Side-chain swaps in a minibinder against a Nudix hydrolase domain

The target was a Nudix hydrolase domain-containing protein from Alphaproteobacteria, possibly represented here by just one domain, and the binder was a 91-residue minibinder. All structures and binding effects described here were computed, and none was measured.

Target sequence: MTIWRPANTISVKALALIWQDDALLLSDVCDDTGRVTGMRPLGGTVEFGEPWRDTLQREFLEELGARIILLDDFIVMENIYDHHGVPGHEVVFLCHAHFTDNSYYRTDTIIYEVNDDTTGTARWITLDELAAKGLELYPSGLKDKLPGQAGKTVPGRRFS

Starting binder sequence: MSKEQRRRILEKALKDMNRTMELMGIKEPVPVERVDRKKEEDDEDGFYVYEIRGRYIDEEGEEVPYRFYLRVNRKTGIIFMEREDEEEEER

Folding the sequences together gives this model.
């Protein structure tokens, strides 16, 4: 057997941190049985030749039909993981953003298409609610980098 | 919107309803008693509006009504779903 090293690929992801008050917009992450076990910010894989900010605009337009405004500051994380027996290795850009269309804020859940025949579910949820439900926040370590770490202020961009 | 697209939208919404209920501790798929098309709540901004109603058995064994409102963007098919609980029904 080959315990397969992740296919010799390191992917680059771009994820958006979008807040409504103290709730973050997160998509469901399910295990093999379809049960929600954690959540992660929305975004996607950076394509060859694509600046990561363009990845965010492209992914939000394609999946959600939405335009977003990106703030200047960003975080970079390594994410080396094993998700249900599948190893992964990512470099992740995380960027605060907001929607230009208020419809995305006036809801509990957004159901969208990830690809043909696959749907995603995004929810507004606070970190306290996430913890209370026993759900993981991905990427691992993200929780420690969020605004609750008040020693680093986000520039004076507006949040809706 | 075609009948096939509407059927797919409702299928997606029902799947998410069951996930939402599972997150609330309701392990069984919840039965749907009624799906209403709410044409009077459509607006010129391009949404179709539906209401899904039913009842589920909570963790204490009590029968509890539920209600979900769906706003479906006619151009994109994106579904915005809201759950109403007893307090928002103003019973």
């Amino acid at each position: 057997m080959t315990i397969w090293r992740p296919a010799n690929t390191i992917s680059v992801k771009a994820l958006a941190l979008i807040w409504q008050d103290d709730a973050l917009l997160l998509s469901d992450v399910c295990d093999d049985t379809g049960r929600v076990t954690g959540m992660r910010p929305l975004g996607g894989t950076v394509e060859f030749g694509e600046p990561w900010r363009d990845t965010l605009q492209r992914e939000f337009l394609e999946e959600l039909g939405a335009r977003i405004i990106l703030l200047d500051d960003f975080i970079v994380m390594e994410n080396i993981y094993d998700h249900h027996g599948v190893p992964g290795h990512e470099v992740v850009f995380l960027c605060h953003a907001h929607f230009t269309d208020n419809s995305y804020y006036r809801t509990d859940t957004i159901i969208y298409e990830v690809n043909d025949d696959t749907t995603g579910t995004a929810r507004w949820i606070t970190l306290d609610e996430l913890a209370a439900k026993g759900l993981e926040l991905y990427p691992s370590g993200l929780k420690d980098k969020l605004p609750g770490q008040a020693g680093k202020t986000v520039p004076g961009r507006r949040f809706s | 919107m075609s009948k096939e697209q509407r059927r797919r939208i409702l299928e997606k919404a029902l799947k998410d309803m069951n996930r939402t209920m599972e997150l609330m501790g309701i392990k069984e798929p919840v039965p749907v008693e009624r799906v209403d098309r709410k044409k009077e709540e459509d607006d010129e901004d391009g949404f179709y509006v539906y209401e899904i109603r039913g009842r589920y058995i909570d963790e204490e064994g009590e029968e509890v009504p539920y209600r979900f409102y769906l706003r479906v963007n006619r151009k994109t098919g994106i579904i915005f779903m809201e759950r109403e609980d007893e307090e928002e029904e103003e019973r």

The site centred on the target strand running from D108 to E113. Beside it lay a patch formed by target L64, S103, Y104 and T107, while another surface took in target D28, R35, V36, T119, T121, R123, K133 and L135. In the starting model, binder strand 4 paired with the target strand through the backbones of I79 and M81, and binder helix 1 lay across target T119, R123 and V36. Each variant was made from, and compared with, the best design so far, called the current lead. Below, residues belong to the binder unless labelled as the target's.

1. Predicted engagement of the target by the F47V, T76Y variant waned sharply. F47, on strand 2, had only grazed target S103, and the loop residue T76 had grazed target G65. The variant could not be placed on the target with confidence. Such marginal contacts did not explain so large a loss, although a smaller strand residue or a bulkier loop residue might have disturbed the binder's own fold.

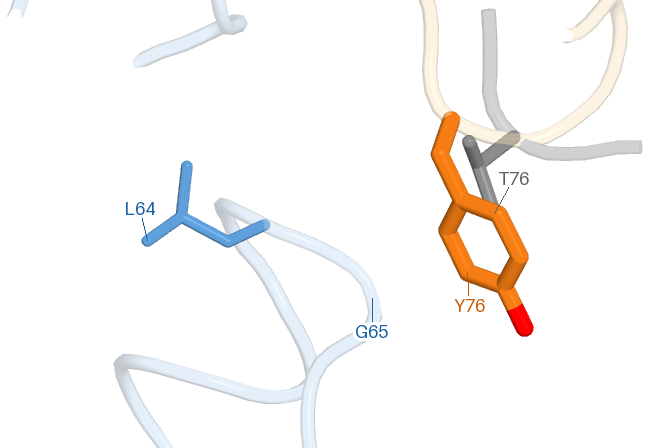
T76Y near target L64 and G65, with the variant laid onto the earlier pose; in close-ups the old side chain is gray, the new one orange and target residues blue. These views use one predicted model apiece and draw its polar contacts as dashes; some don't hold up in repeat predictions, and the text doesn't count them.

2. For the R19S, I78Y variant, the interface was predicted to bind far worse. R19, on helix 1, had formed a salt bridge with target D28 and lain against target V36, while I78, on strand 4, had packed against target L64 and Y112. No reliable pose emerged. Serine lacks arginine's reach and charge, and tyrosine may have been too large for the isoleucine's place.

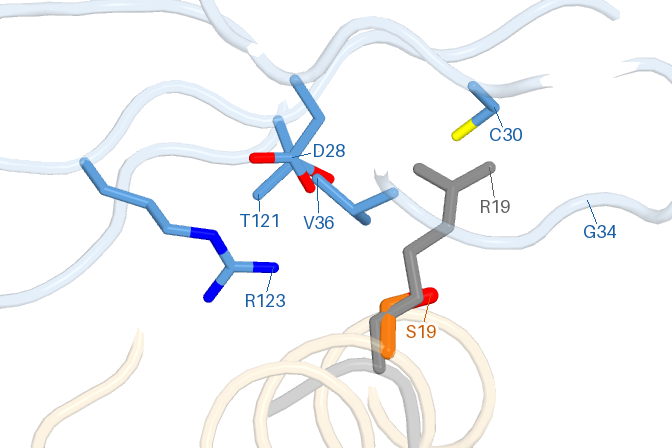
R19S near target D28, V36 and R123, with the variant laid onto the earlier pose.

3. Judged against the current lead, D16I with F47S conferred diminished predicted binding. On helix 1, D16 had made a salt bridge with target R123 and a hydrogen bond to target T121, but sat near the like-charged target D28. Isoleucine instead packed on target I111, T119 and T121. S47 made no lasting contact, and I78 and F80 lost target Y112 and S103, respectively. Removing the ring at 47 may have loosened the binder's sheet, but neither swap was isolated.

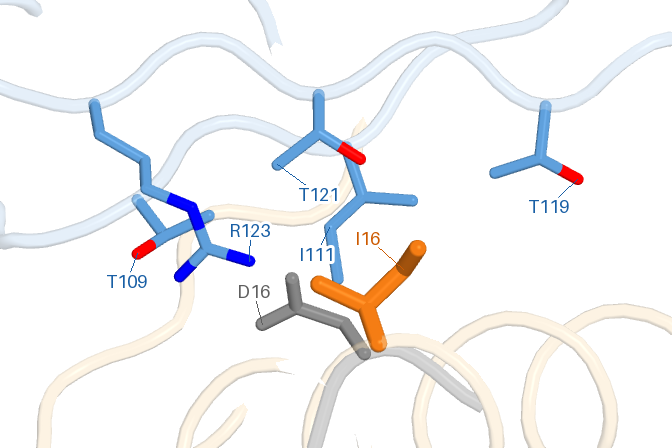
D16I beside target I111, T119, T121 and R123.

4. Given D16K and R19K, predicted binding dropped steeply. K16 lay against target I111, E113 and T119, while K19 merely brushed target T119. The salt bridges to target R123 and D28 were gone, and T20 and L23 also lost hold of target R123. Helix 1 appeared to have shifted, perhaps because the added positive charge was unwelcome near that arginine.

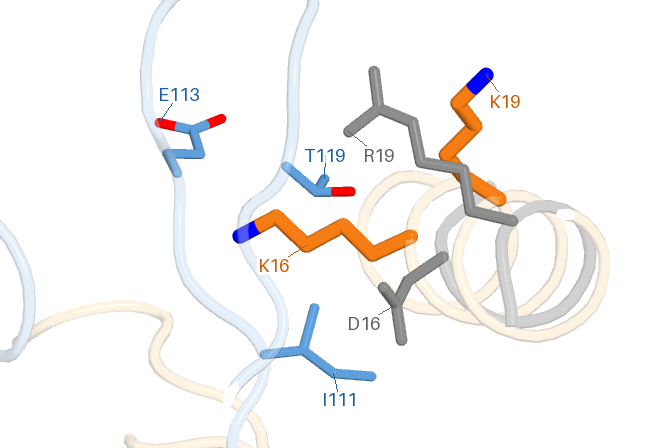
D16K and R19K near target I111, E113 and T119, with the old binder laid onto the new pose.

5. Modelled engagement by the D16T, F80H variant persisted essentially unchanged. Threonine gave up the salt bridge to target R123 but kept the packing on target I111 and the hydrogen bond to target T121, without a charge near target D28. On strand 4, histidine met target S103, Y104, T107 and I110 just as phenylalanine had, suggesting that a compact flat ring sufficed. The starting design remained the current lead.

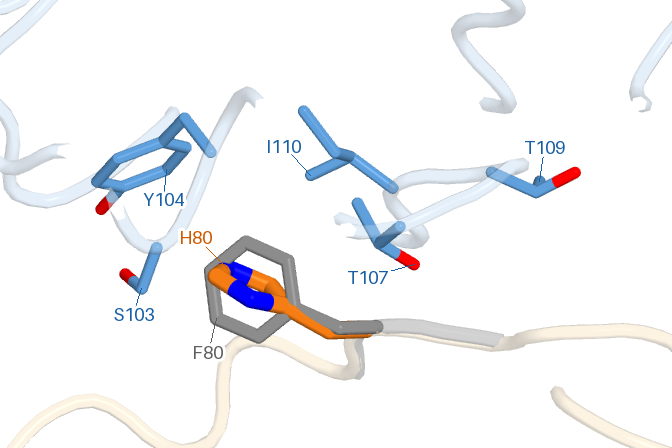
F80H among target S103, Y104, T107 and I110.

6. For the E22D, M24E variant, the interface was predicted to bind better. Near the end of helix 1, E22 had scarcely reached target R35, and M24 had made no persistent contact. D22 now formed a salt bridge with target R35, and E24 formed one with target K133. Matching acids to this basic edge plausibly outweighed the new proximity of K27 to target R35. Both swaps were carried forward in the current lead.

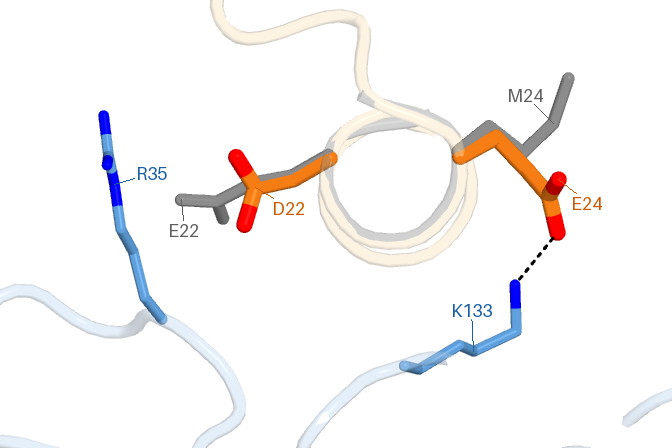
E22D and M24E with target R35 and K133.

7. Relative to the current lead, D22S with L23F conferred weaker predicted binding. S22 lost the salt bridge to target R35. L23, on helix 1, had nestled against target V36, R123 and L135; phenylalanine kept these and also reached target M39, I125 and K133. However, the bridge between E24 and target K133 disappeared. The larger ring may have crowded the helix end, and its broader contact brought no net benefit in this pair.

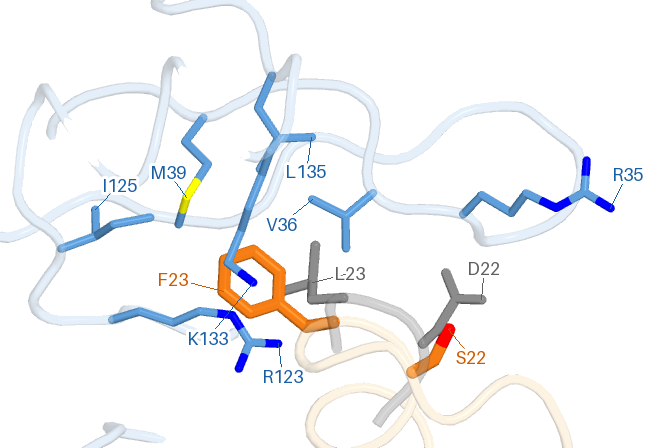
L23F and D22S near target R35, V36, M39, R123, K133 and L135.

8. With K27M and R83D, predicted binding fell markedly. Methionine at loop position 27 removed a like charge near target R35 and only skimmed that residue. Position 83, on strand 4, kept its backbone hydrogen bond to target D108. The contacts left the loss largely unexplained, though an acid in place of arginine could have repelled that target aspartate.

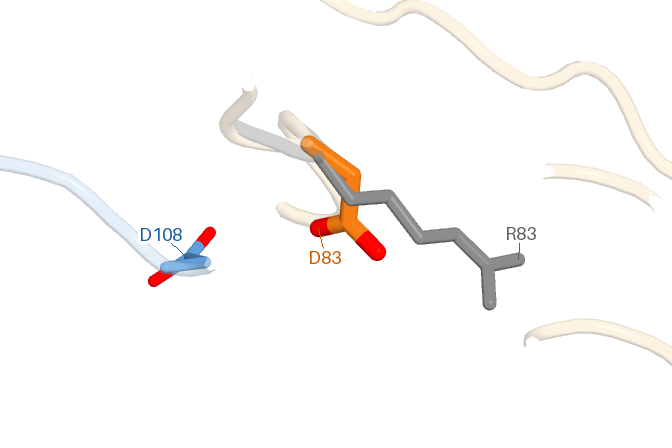
R83D beside target D108.

9. Predicted engagement by the K12M, D16I variant intensified. On helix 1, M12 exchanged the lysine's salt bridge with target E113 for packing against that residue, and still touched target T119. I16 gave up the aspartate's polar contacts, covered target I111, T119 and T121, and removed the charge near target D28. Nonpolar side chains seemed to suit this isoleucine and threonine surface. Since D16I had fared worse alongside F47S, its effect could not be separated from its partner's. Both swaps entered the current lead.

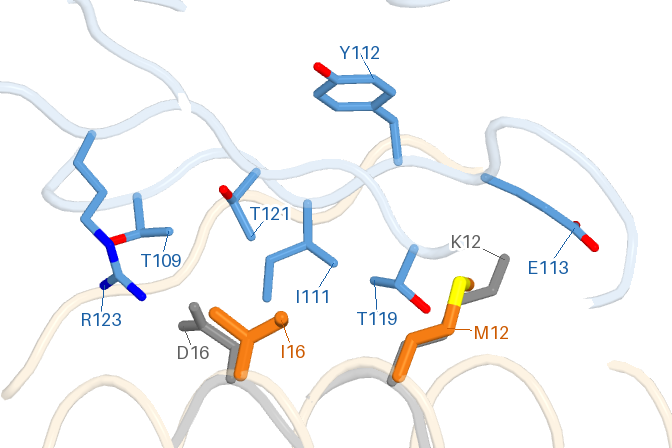
D16I and K12M against target I111, E113, T119, T121 and R123.

10. For the R8K, I16A variant, the interface was predicted to bind about as well as before. K8, on helix 1, preserved the arginine's salt bridge with target E113 and added a hydrogen bond to the backbone of target D116. A16 retained only target I111, and R19 lost its bridge to target D28. New packing by M12 on target I111 and Y112, and by K15 on target T119, may have compensated. The current lead was retained.

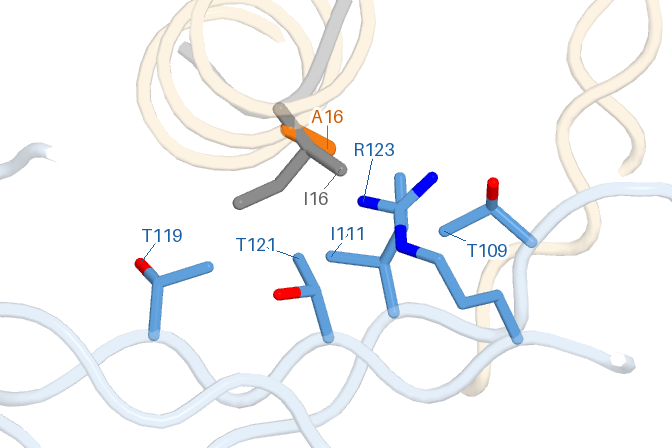
I16A near target I111, T119 and T121.

11. Compared with the current lead, D22S with I52L conferred greatly diminished predicted binding. S22 replaced the salt bridge to target R35 with a hydrogen bond. Position 52, on strand 2, made no sustained target contact as either residue. These modest changes did not account for the loss; leucine, which favors strands less than isoleucine, may have altered the binder's internal packing.

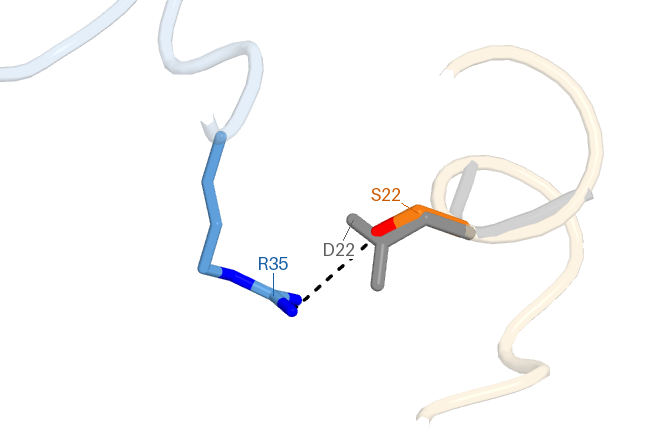
D22S beside target R35.

12. Given I16A and E82D, predicted binding stayed level. A16 again touched only target I111. On strand 4, E82 had rested against target D108, whereas D82 hydrogen-bonded to target T107 and the backbone of target D108, at the cost of nearby like charges. R19 traded its bridge with target D28 for hydrogen bonds to target T119 and T121, and E24 lost target K133. Gains and losses apparently balanced, and neither swap was kept.

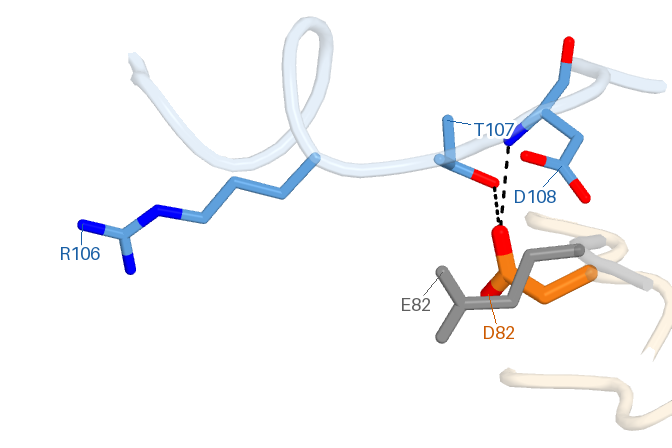
E82D beside target R106, T107 and D108.

13. Computed engagement by the L23I, E24K variant weakened severely. L23 had packed on target V36, R123 and L135, and E24 had paired with target K133. Neither replacement held any consistent contact, and D22 lost target R35 as well. The helix end seemed to have lifted away, perhaps because isoleucine branches close to the backbone or because lysine faced a target lysine.

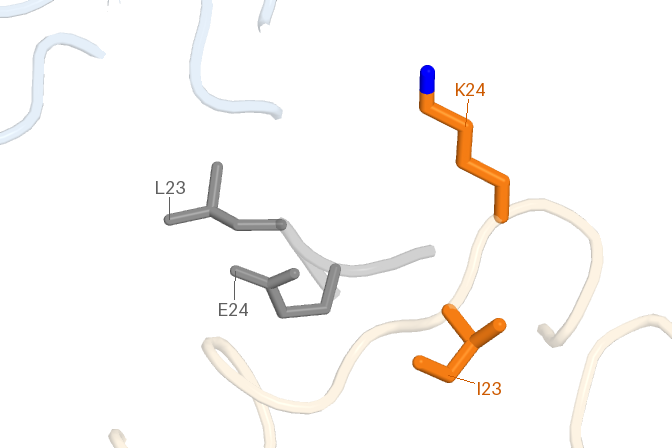
L23I and E24K, with the old binder laid onto the new pose and no target residue near enough to draw.

14. For the R8F, R71F variant, the interface was predicted to bind much worse. F8 lost the salt bridge to target E113 and found nothing in its place. On strand 3, R71 had hydrogen-bonded to the backbone of target R106, whereas F71 packed on target T107, and the backbone bond from M81 to that threonine vanished. A ring here may have interfered with the adjacent strand pairing, though both swaps could have contributed.

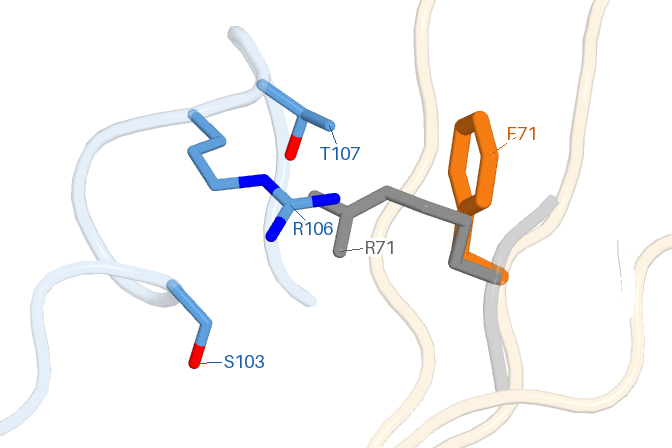
R71F near target S103, R106 and T107.

15. Judged against the current lead, I16N with M81L conferred reduced predicted binding. N16 kept target I111 and hydrogen-bonded to target T121, but no longer packed on target T119 or T121. L81 preserved the backbone pairing of strand 4 and the contact with target I111, yet lost target T109. Thinner nonpolar coverage was a possible cause, although the tolerance of alanine at 16 argued against blaming lost bulk there alone.

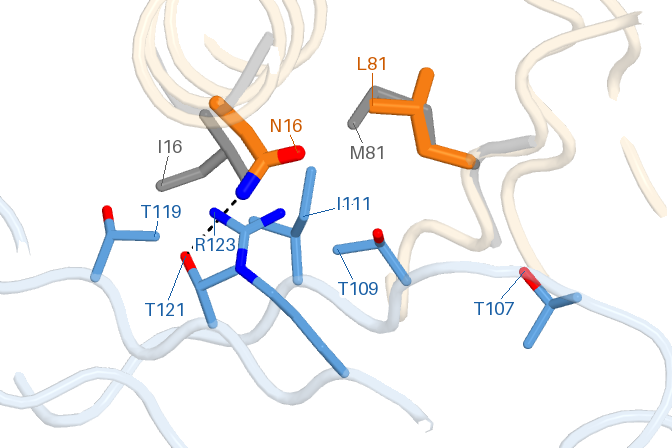
M81L and I16N near target T109, I111, T119 and T121.

16. With E24D and F80Y, predicted binding dropped heavily, and the model found no dependable pose. E24 had bridged to target K133, and F80 had sat among target S103, Y104, T107 and I110. Aspartate shortens the acid's reach, but that bridge had been lost without penalty in variant 12. Because histidine had been tolerated at 80, the extra length of tyrosine's hydroxyl was a plausible, unisolated cause.

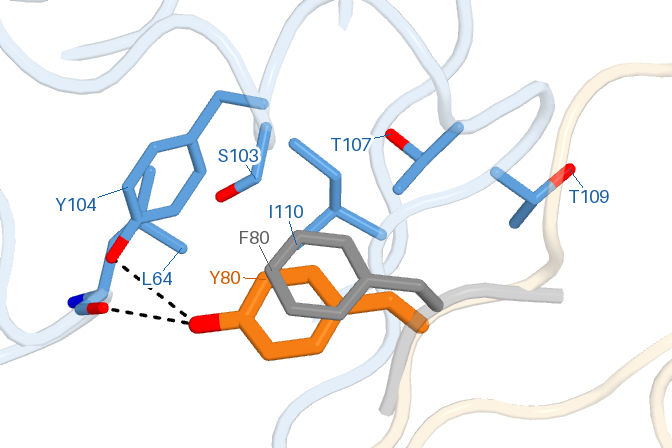
F80Y among target L64, S103, Y104, T107 and I110, with the variant laid onto the earlier pose.

17. Predicted engagement by the L23K, T76E variant waned drastically, leaving its placement uncertain. T76 had made no regular contact in the current lead. Lysine at 23 would have put a positive charge where leucine met target V36 and L135, beside target R123. That mismatch offered a likely explanation, though an effect of the loop glutamate could not be excluded.

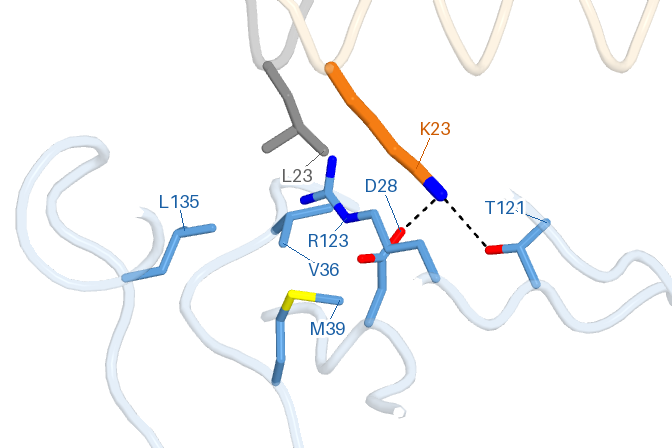
L23K near target V36, R123 and L135, with the variant laid onto the earlier pose.

18. For the R8N, D22Q variant, the interface was predicted to bind no differently. N8 only just reached target E113, and Q22 did not stay in contact with the target. The salt bridges to target E113 and R35 thus appeared dispensable in this background, suggesting that their loss alone had not caused the declines in variants 7, 11 and 14. Neither swap was kept.

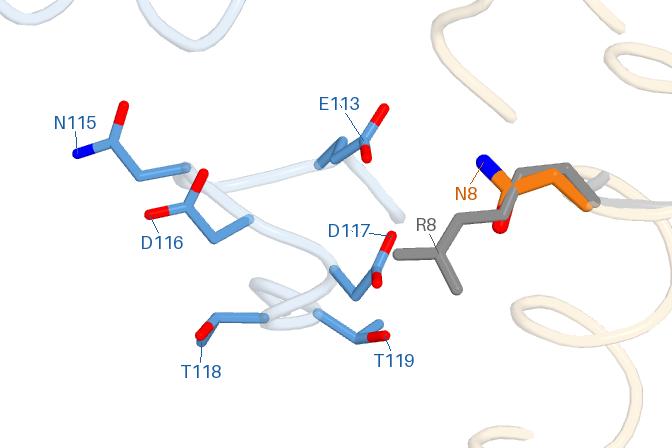
R8N near target E113, D116 and T119.

The best design overall was variant 9, which carried K12M, D16I, E22D and M24E. It was predicted to bind better than the starting design, with a confidently modelled interface.

Final binder sequence: MSKEQRRRILEMALKIMNRTMDLEGIKEPVPVERVDRKKEEDDEDGFYVYEIRGRYIDEEGEEVPYRFYLRVNRKTGIIFMEREDEEEEER

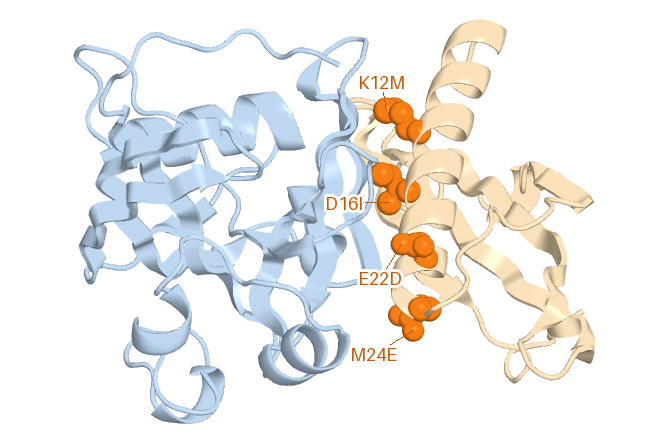
The whole final complex, with the target pale blue, the binder pale orange and side chains differing from the start shown as orange spheres.

The predictions favored a binder whose strand 4 paired with target D108 to I111, with isoleucine at 78 against target L64 and Y112, a compact ring at 80 (phenylalanine or histidine), and methionine at 81 over target T109 and I111. On helix 1, they favored methionine at 12 together with a nonpolar residue at 16, arginine at 19 facing target D28 and V36, and leucine at 23 against target V36, R123 and L135. Acids at 22 and 24, facing target R35 and K133, improved predicted binding as a pair, although each salt bridge could be spared.

The predictions disfavored variants with tyrosine at 78 or 80, lysine at 16, 19, 23 or 24, other replacements for L23, phenylalanine at 8 and 71, or an acid at 83. Variants altered at 47, 52 or 76 also fared poorly, despite those positions making little target contact. Because every variant carried paired swaps, these preferences remained inferences from combinations.